The starting design was a 122-residue nanobody modelled against a bacterial hydrolase, which it met with all three CDR loops and part of its framework. The structures and outcomes described here are all computed predictions, untested by experiment.

Target sequence: MKPKKYKMTCPCCGYICRSDSPKGHFNTCEICFWEDDPIQSEDPNYSGGANDISLKDAQRNFNLFGACNKEFLKFVRPVNELDIRDPEWNYFKD

Starting design: QVQLAESGGGLVQAGGSLRLSCAASGRTDDLVRIGWFRQAPGKERDFVAGILLDTGSKYYADSVKGRFTITRDNYKNTLYLQMDSLKPEDTAVYYCKGKRYLGEYGYIYDVWGQGTLVTVSS

Folding the sequences together gives this model.
Amino acid sequence: MKPKKYKMTCPCCGYICRSDSPKGHFNTCEICFWEDDPIQSEDPNYSGGANDISLKDAQRNFNLFGACNKEFLKFVRPVNELDIRDPEWNYFKD
Amino acid sequence: QVQLAESGGGLVQAGGSLRLSCAASGRTDDLVRIGWFRQAPGKERDFVAGILLDTGSKYYADSVKGRFTITRDNYKNTLYLQMDSLKPEDTAVYYCKGKRYLGEYGYIYDVWGQGTLVTVSS
């Protein structure tokens, strides 16, 4: 197993994690289980991507129960004191 | 280790059909999700379809809904993508991706296949 060499901000939860692929290559966030689909990042209302729900709905879900989708609650981990949230990360409102 | 091997790609006329296979081998019991992705020439990799293995829930990109169907054969550890009503814009290298979760260690670990080429002529 090669070391992960990219630092990536999860579009859903905003936390910085390490990845074996660059941004937009479908990396899975270990905190919220969001898969980094570039179409869904560019269009936060698009639900036909890798995550079956839109980015905006996933962000709301993370705020409510700590995962991008309730189907993944058994796989996610809680945020801890070592996790760094990207100050440039955007939470999409409306 | 887990290995994924795609097969079934080829040349087909528009309106035709193909079935792709993704055979999983090795330590497959920690796979959570398997999905199909594709990369057209000069474009970024896009999601096509996926399945959550413990529930059987299936997800499709809007561009393929109603034309592509995921099925699986648990005896052969193989996922299939049935592609019907193929269009020239479906031309791409198709990749299988497995998402692994090592629950005792909390690792999420992705594995990709080598890809299989699908060419749809008009």
């Amino acid at each position: 197993m090669k070391p992960k060499k990219y630092k990536m901000t999860c579009p859903c939860c905003g936390y910085i994690c390490r990845s074996d692929s660059p941004k937009g290559h479908f990396n899975t966030c270990e905190i919220c289980f969001w898969e980094d689909d570039p179409i869904q990042s560019e269009d936060p209302n698009y639900s036909g991507g890798a995550n079956d729900i839109s980015l905006k709905d996933a962000q709301r879900n993370f705020n409510l129960f700590g995962a991008c989708n309730k189907e993944f609650l058994k796989f996610v981990r809680p945020v801890n004191e070592l996790d760094i949230r990207d100050p440039e990360w955007n939470y999409f409102k409306d | 280790q887990v290995q994924l091997a795609e097969s079934g790609g080829g040349l087909v006329q528009a309106g035709g059909s193909l079935r792709l296979s993704c055979a999983a081998s090795g330590r497959t019991d920690d796979l959570v999700r398997i999905g199909w992705f594709r990369q057209a020439p000069g474009k970024e990799r896009d999601f096509v379809a996926g399945i959550l293995l413990d529930t059987g829930s299936k997800y499709y990109a809007d561009s393929v809904k109603g034309r592509f169907t995921i099925t699986r054969d648990n005896y052969k550890n193989t996922l299939y993508l049935q592609m019907d009503s193929l269009k020239p814009e479906d031309t791409a290298v198709y990749y299988c991706k497995g998402k692994r979760y090592l629950g005792e260690y909390g690792y999420i670990y992705d594995v990709w296949g080598q890809g299989t080429l699908v060419t749809v002529s008009s």

Numbering is sequential along each chain, not by an antibody scheme. The binder's Arg33, Lys97 and Lys99 formed salt bridges with target Glu35, and its Asp54 paired with target Lys74. Binder Val32, Leu52 and Tyr101 lay against a helical stretch of the target bearing Glu71, Phe72 and Phe75, while framework residues covered target Phe26. Each trial began from the best design so far, and swaps were carried forward only where stated.

The first trial changed aspartate 54 to tyrosine in CDR2 and lysine 97 to asparagine in CDR3, with no net effect on predicted binding. Tyr54 traded its salt bridge for packing against target Lys74 and Phe75, and Asn97 lost hold of target Glu35 and the Phe26 backbone. Binder Lys99 took over that backbone hydrogen bond, which may have helped compensate.

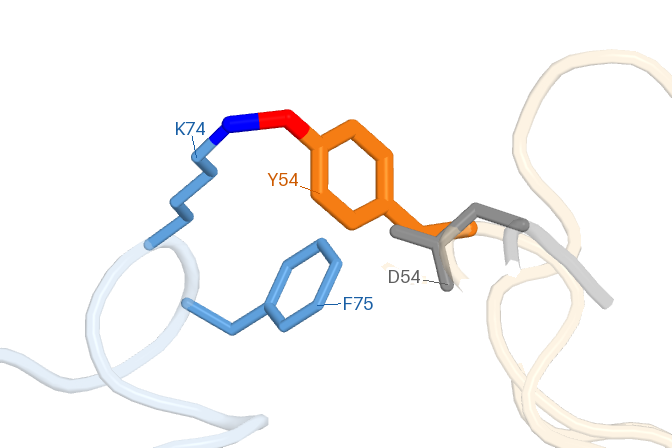
Aspartate 54 to tyrosine beside target Lys74 and Phe75, with the old side chain gray, the new one orange and target residues blue. Only one of the repeated predictions is pictured each time, with dashes for its possible hydrogen bonds; a bond that most other predictions lack is treated as absent in the text.

Predicted binding after swapping threonine 55 to serine in CDR2 was about the same. Threonine had made no lasting contact, and the smaller serine only grazed target Glu71.

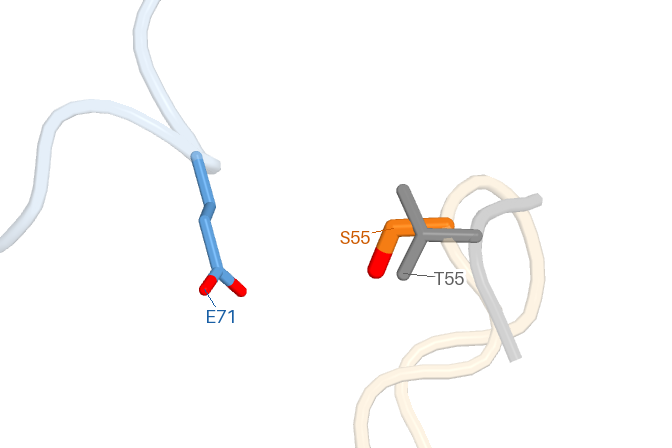
Threonine 55 to serine, with target Glu71.

With aspartate 54 to leucine installed, the design was an equivalent binder in the model. The salt bridge to target Lys74 gave way to packing on Phe75, suggesting that nonpolar contact could stand in for the charge pair.

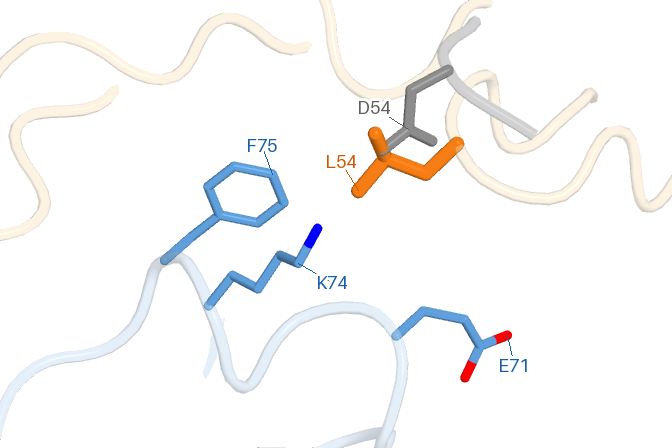
Aspartate 54 to leucine, with target Glu71, Lys74 and Phe75.

Swapping tyrosine 101 to leucine in CDR3 was computed to be neutral for binding. Leucine rested on target Phe75 as tyrosine had, so that contact apparently did not require an aromatic ring.

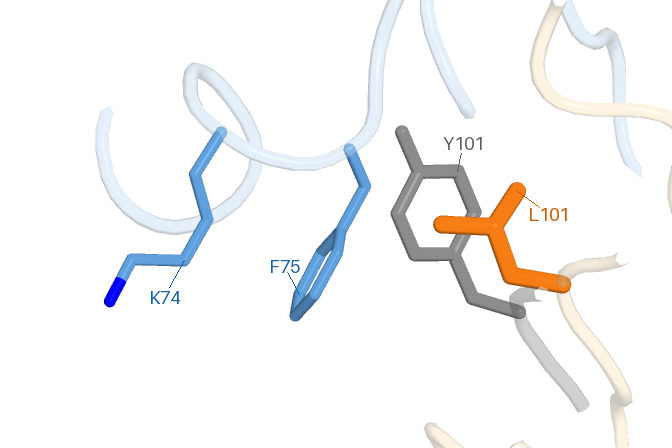
Tyrosine 101 to leucine, with target Lys74 and Phe75.

With tyrosine 59 to tryptophan in CDR2 and isoleucine 108 to alanine in CDR3 applied, predicted binding was maintained. Trp59 still lay on target Asp52 and added hydrogen bonds to the backbone of Gly49 and Ala50. Ala108 kept target Phe33 but lost Thr28, Glu30 and the Lys4 backbone bond. Gains and losses may have cancelled.

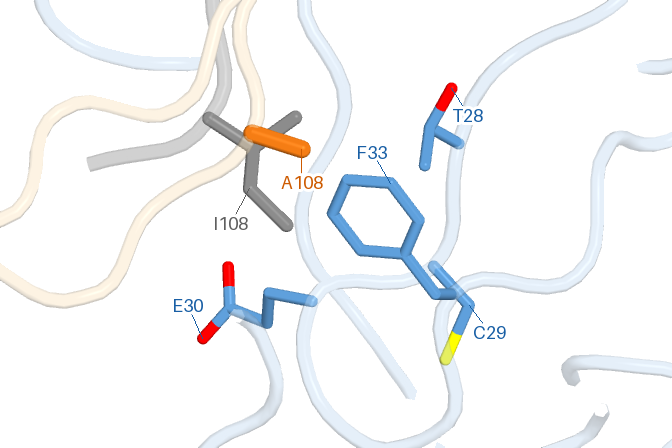
Isoleucine 108 to alanine, with target Thr28, Cys29, Glu30 and Phe33.

The CDR3 variant aspartate 110 to asparagine was predicted to bind about as strongly as the best design so far. Aspartate had only skimmed target Phe26, Asn27 and Thr28. The amide, which can donate a hydrogen bond, made one to the Phe26 backbone without evident benefit.

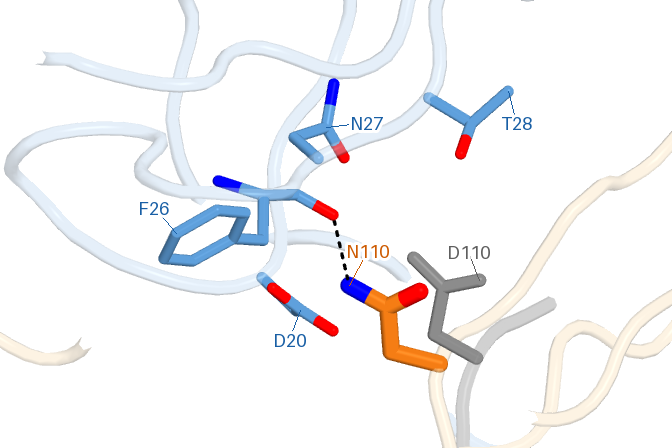
Aspartate 110 to asparagine, with target Asp20, Phe26, Asn27 and Thr28.

The next trial changed leucine 52 to aspartate in CDR2 and lysine 97 to phenylalanine, and a large impairment of predicted binding followed. The variant could not be placed reliably on the target. Aspartate would put a negative charge where leucine had met target Glu71 and Phe72, and phenylalanine could not pair with Glu35. Losing Lys97 had been tolerated in the first trial, so the acid or the bulky ring was the likelier cause, but the swaps were not separated.

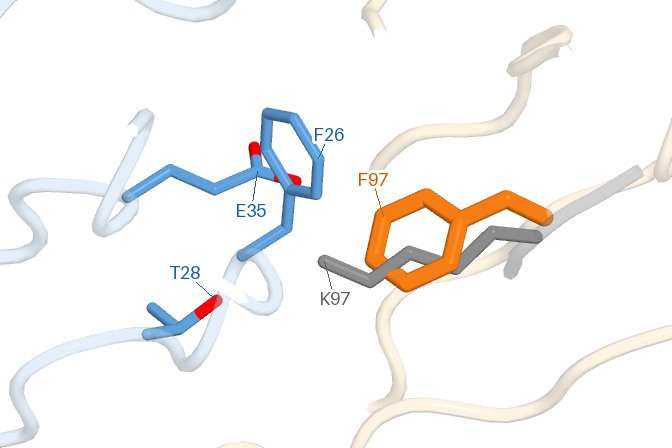
Lysine 97 to phenylalanine, laid onto the earlier design's pose, with target Phe26, Thr28 and Glu35.

Predicted binding after swapping arginine 33 to glutamate in CDR1 was far weaker, and the model found no dependable binding position. Arginine had paired with target Glu35 and hydrogen-bonded to the Ala50 backbone. Reversing the charge probably turned attraction into repulsion.

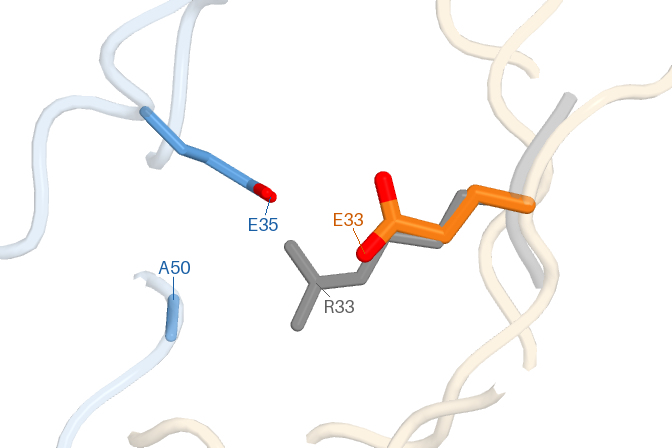
Arginine 33 to glutamate, laid onto the earlier design's pose, with target Glu35 and Ala50.

With aspartate 54 to asparagine and, in CDR3, tyrosine 109 to serine, the design was predicted to be an equivalent binder. Asn54 merely brushed target Lys74, and Ser109 gave up the packing on target Met1. Both the salt bridge and that packing seemed dispensable.

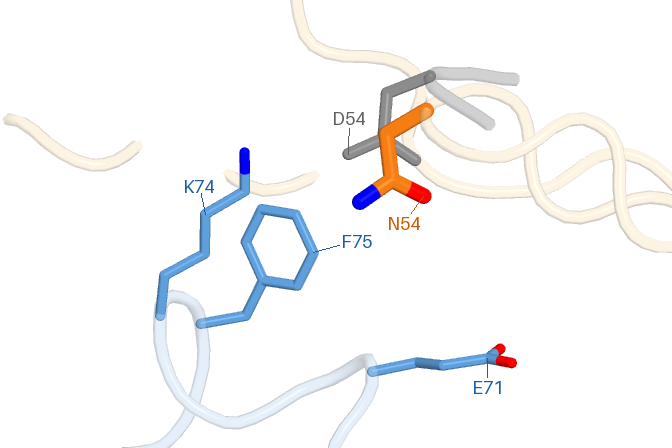
Aspartate 54 to asparagine, with target Glu71, Lys74 and Phe75.

Swapping valine 32 to isoleucine in CDR1 was a computed gain for binding, and it was carried forward. Valine had touched target Phe75, whereas isoleucine also reached Phe72, so its extra carbon probably filled this aromatic patch better. Neighboring binder Arg33 now formed a salt bridge with target Glu71.

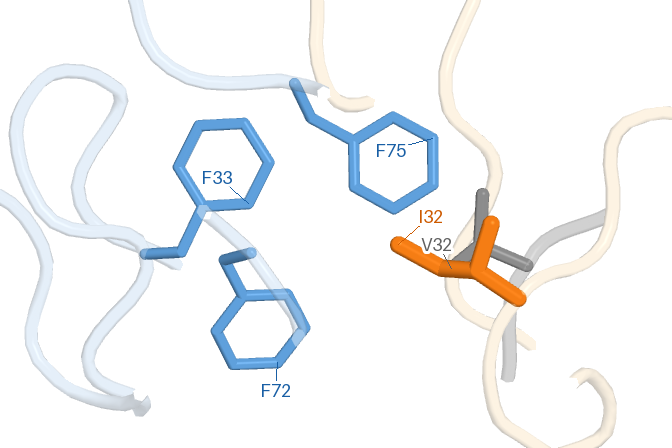
Valine 32 to isoleucine, with target Phe33, Phe72 and Phe75.

With arginine 33 to serine applied, predicted binding was maintained. Arginine had engaged target Glu71, Phe72 and the Ala50 backbone. Serine made no stable contact, although binder Leu52 picked up Phe72. The earlier glutamate penalty therefore probably reflected the added negative charge more than the missing arginine.

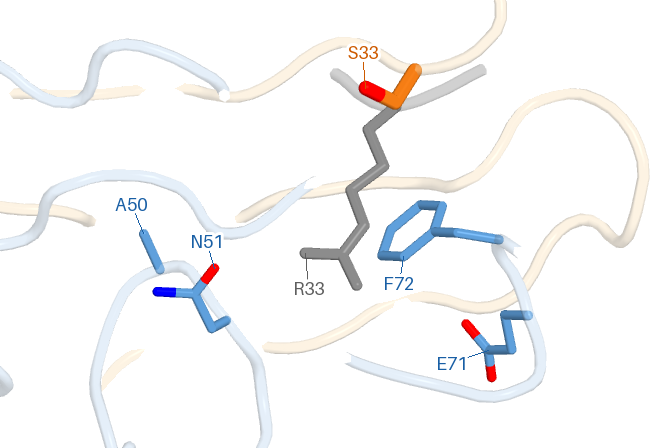
Arginine 33 to serine, with target Ala50, Asn51, Glu71 and Phe72.

The variant combining tyrosine 59 to alanine with tyrosine 107 to tryptophan in CDR3 was predicted to bind less strongly than the best design so far. Ala59 still touched target Asp52 but lost the packing and backbone hydrogen bond at Ala50, and binder Arg33 parted from target Glu71. Trp107 lay on target Met1 as tyrosine had. Removing the ring at 59 was the more plausible cause, though it was not tested alone.

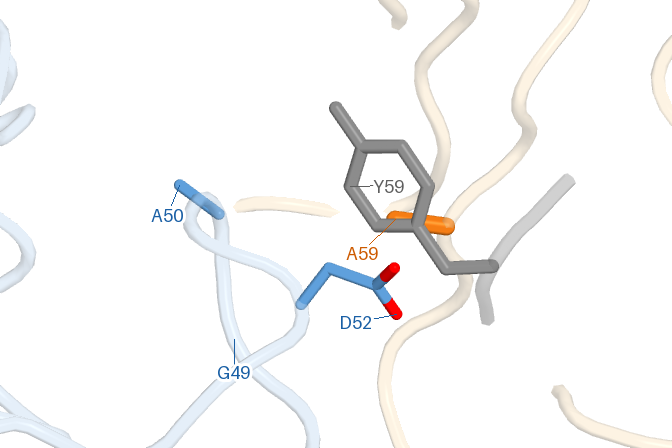
Tyrosine 59 to alanine, with target Gly49, Ala50 and Asp52.

The binder was next changed by swapping arginine 33 to lysine, which enhanced predicted binding and was carried forward. Lysine kept the hydrogen bond to the target's Ala50 backbone, left Glu71 and Phe72, and paired with Glu35. Since serine had matched arginine, the gain probably came from how well the compact lysine amine fitted beside Glu35, rather than from positive charge alone.

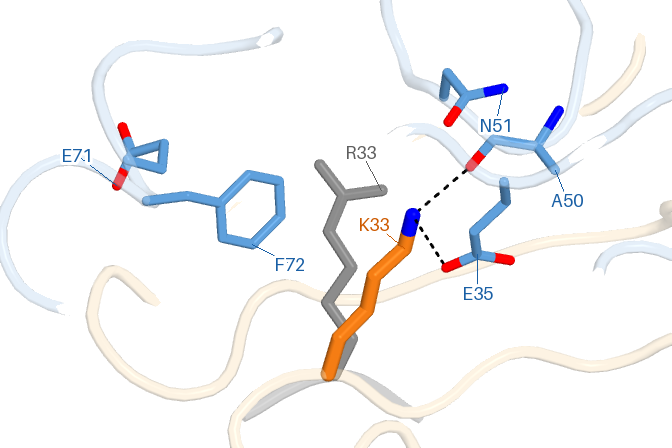
Arginine 33 to lysine, with target Glu35, Ala50, Asn51, Glu71 and Phe72.

Predicted binding after swapping leucine 52 to isoleucine and lysine 99 to threonine in CDR3 was stronger, and both were carried forward. Ile52 retained target Glu71 and Phe72. Thr99 stayed on target Thr28 but gave up Glu35 and the Phe33 backbone. Meanwhile binder Lys33 packed against Glu35, and binder Thr55 and Ser57 engaged Glu71. Less crowding of lysines around Glu35 or a better seated CDR2 could explain the gain, so neither swap could be credited alone.

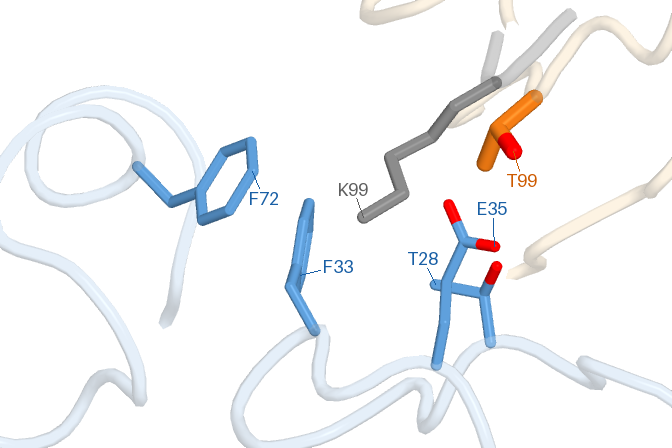
Lysine 99 to threonine, with target Thr28, Phe33, Glu35 and Phe72.

With serine 57 to asparagine installed in CDR2, the design was an equivalent binder in the model. Asparagine kept the hydrogen bond to target Glu71 and added one to Asp52. The contacts did not explain why this brought no gain.

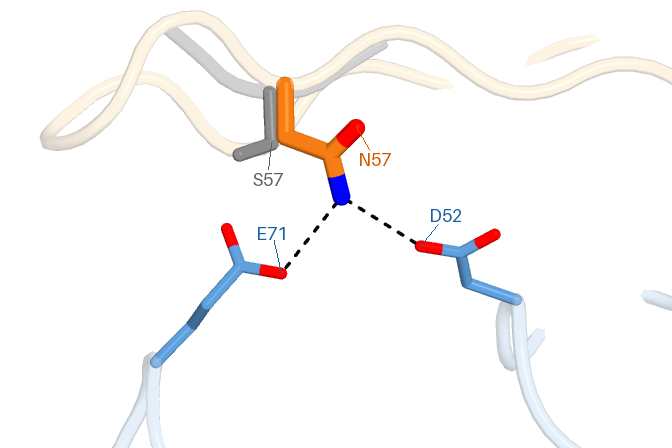
Serine 57 to asparagine, with target Asp52 and Glu71.

Swapping tyrosine 101 to arginine was computed to be neutral for binding. Packing on target Phe33 and Phe75 gave way to a hydrogen bond with the Phe75 backbone. Binder Thr99 moved against Phe33, perhaps offsetting the loss.

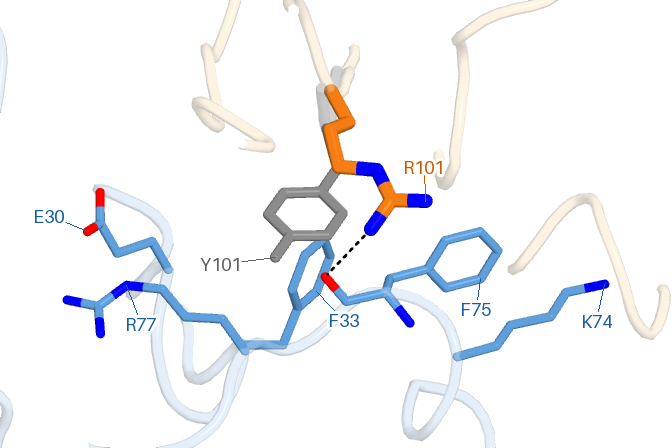
Tyrosine 101 to arginine, with target Glu30, Phe33, Lys74, Phe75 and Arg77.

The best design overall carried valine 32 to isoleucine, arginine 33 to lysine, leucine 52 to isoleucine and lysine 99 to threonine. It was predicted to bind far better than the start, with a confidently modelled interface.

Final design: QVQLAESGGGLVQAGGSLRLSCAASGRTDDLIKIGWFRQAPGKERDFVAGIILDTGSKYYADSVKGRFTITRDNYKNTLYLQMDSLKPEDTAVYYCKGTRYLGEYGYIYDVWGQGTLVTVSS

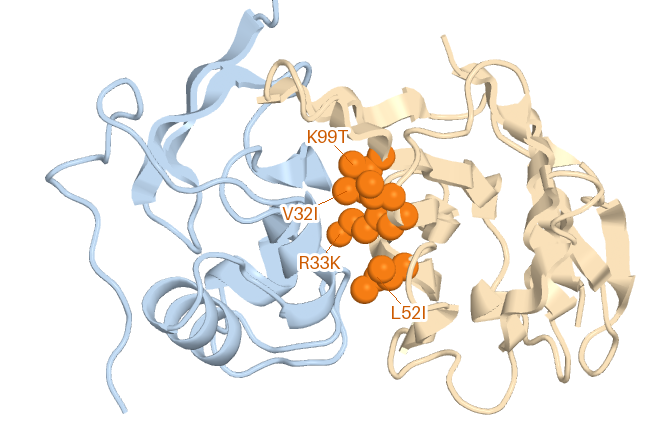
The final complex, with the target pale blue, the binder pale orange and side chains differing from the start as orange spheres.

For this target, the predictions favor branched nonpolar side chains at binder positions 32 and 52, against the target's Phe33, Phe72 and Phe75. They favor lysine at 33 facing target Glu35, supported in the final design by Lys97, while threonine suffices at 99 alongside Ile52. A large aromatic at 59 appears to suit the target loop around Ala50, and a small polar side chain at 57 can bond to target Glu71. Binder framework Phe37, Phe47 and Trp112 cover target Phe26, Gly49 and Ala50, but were never varied. Positions 54, 55, 101, 109 and 110 tolerated the swaps tried without improving. The clearest thing to avoid is an acid at 33. Aspartate at 52 with phenylalanine at 97, and alanine at 59 with tryptophan at 107, were also disfavored, although only as pairs.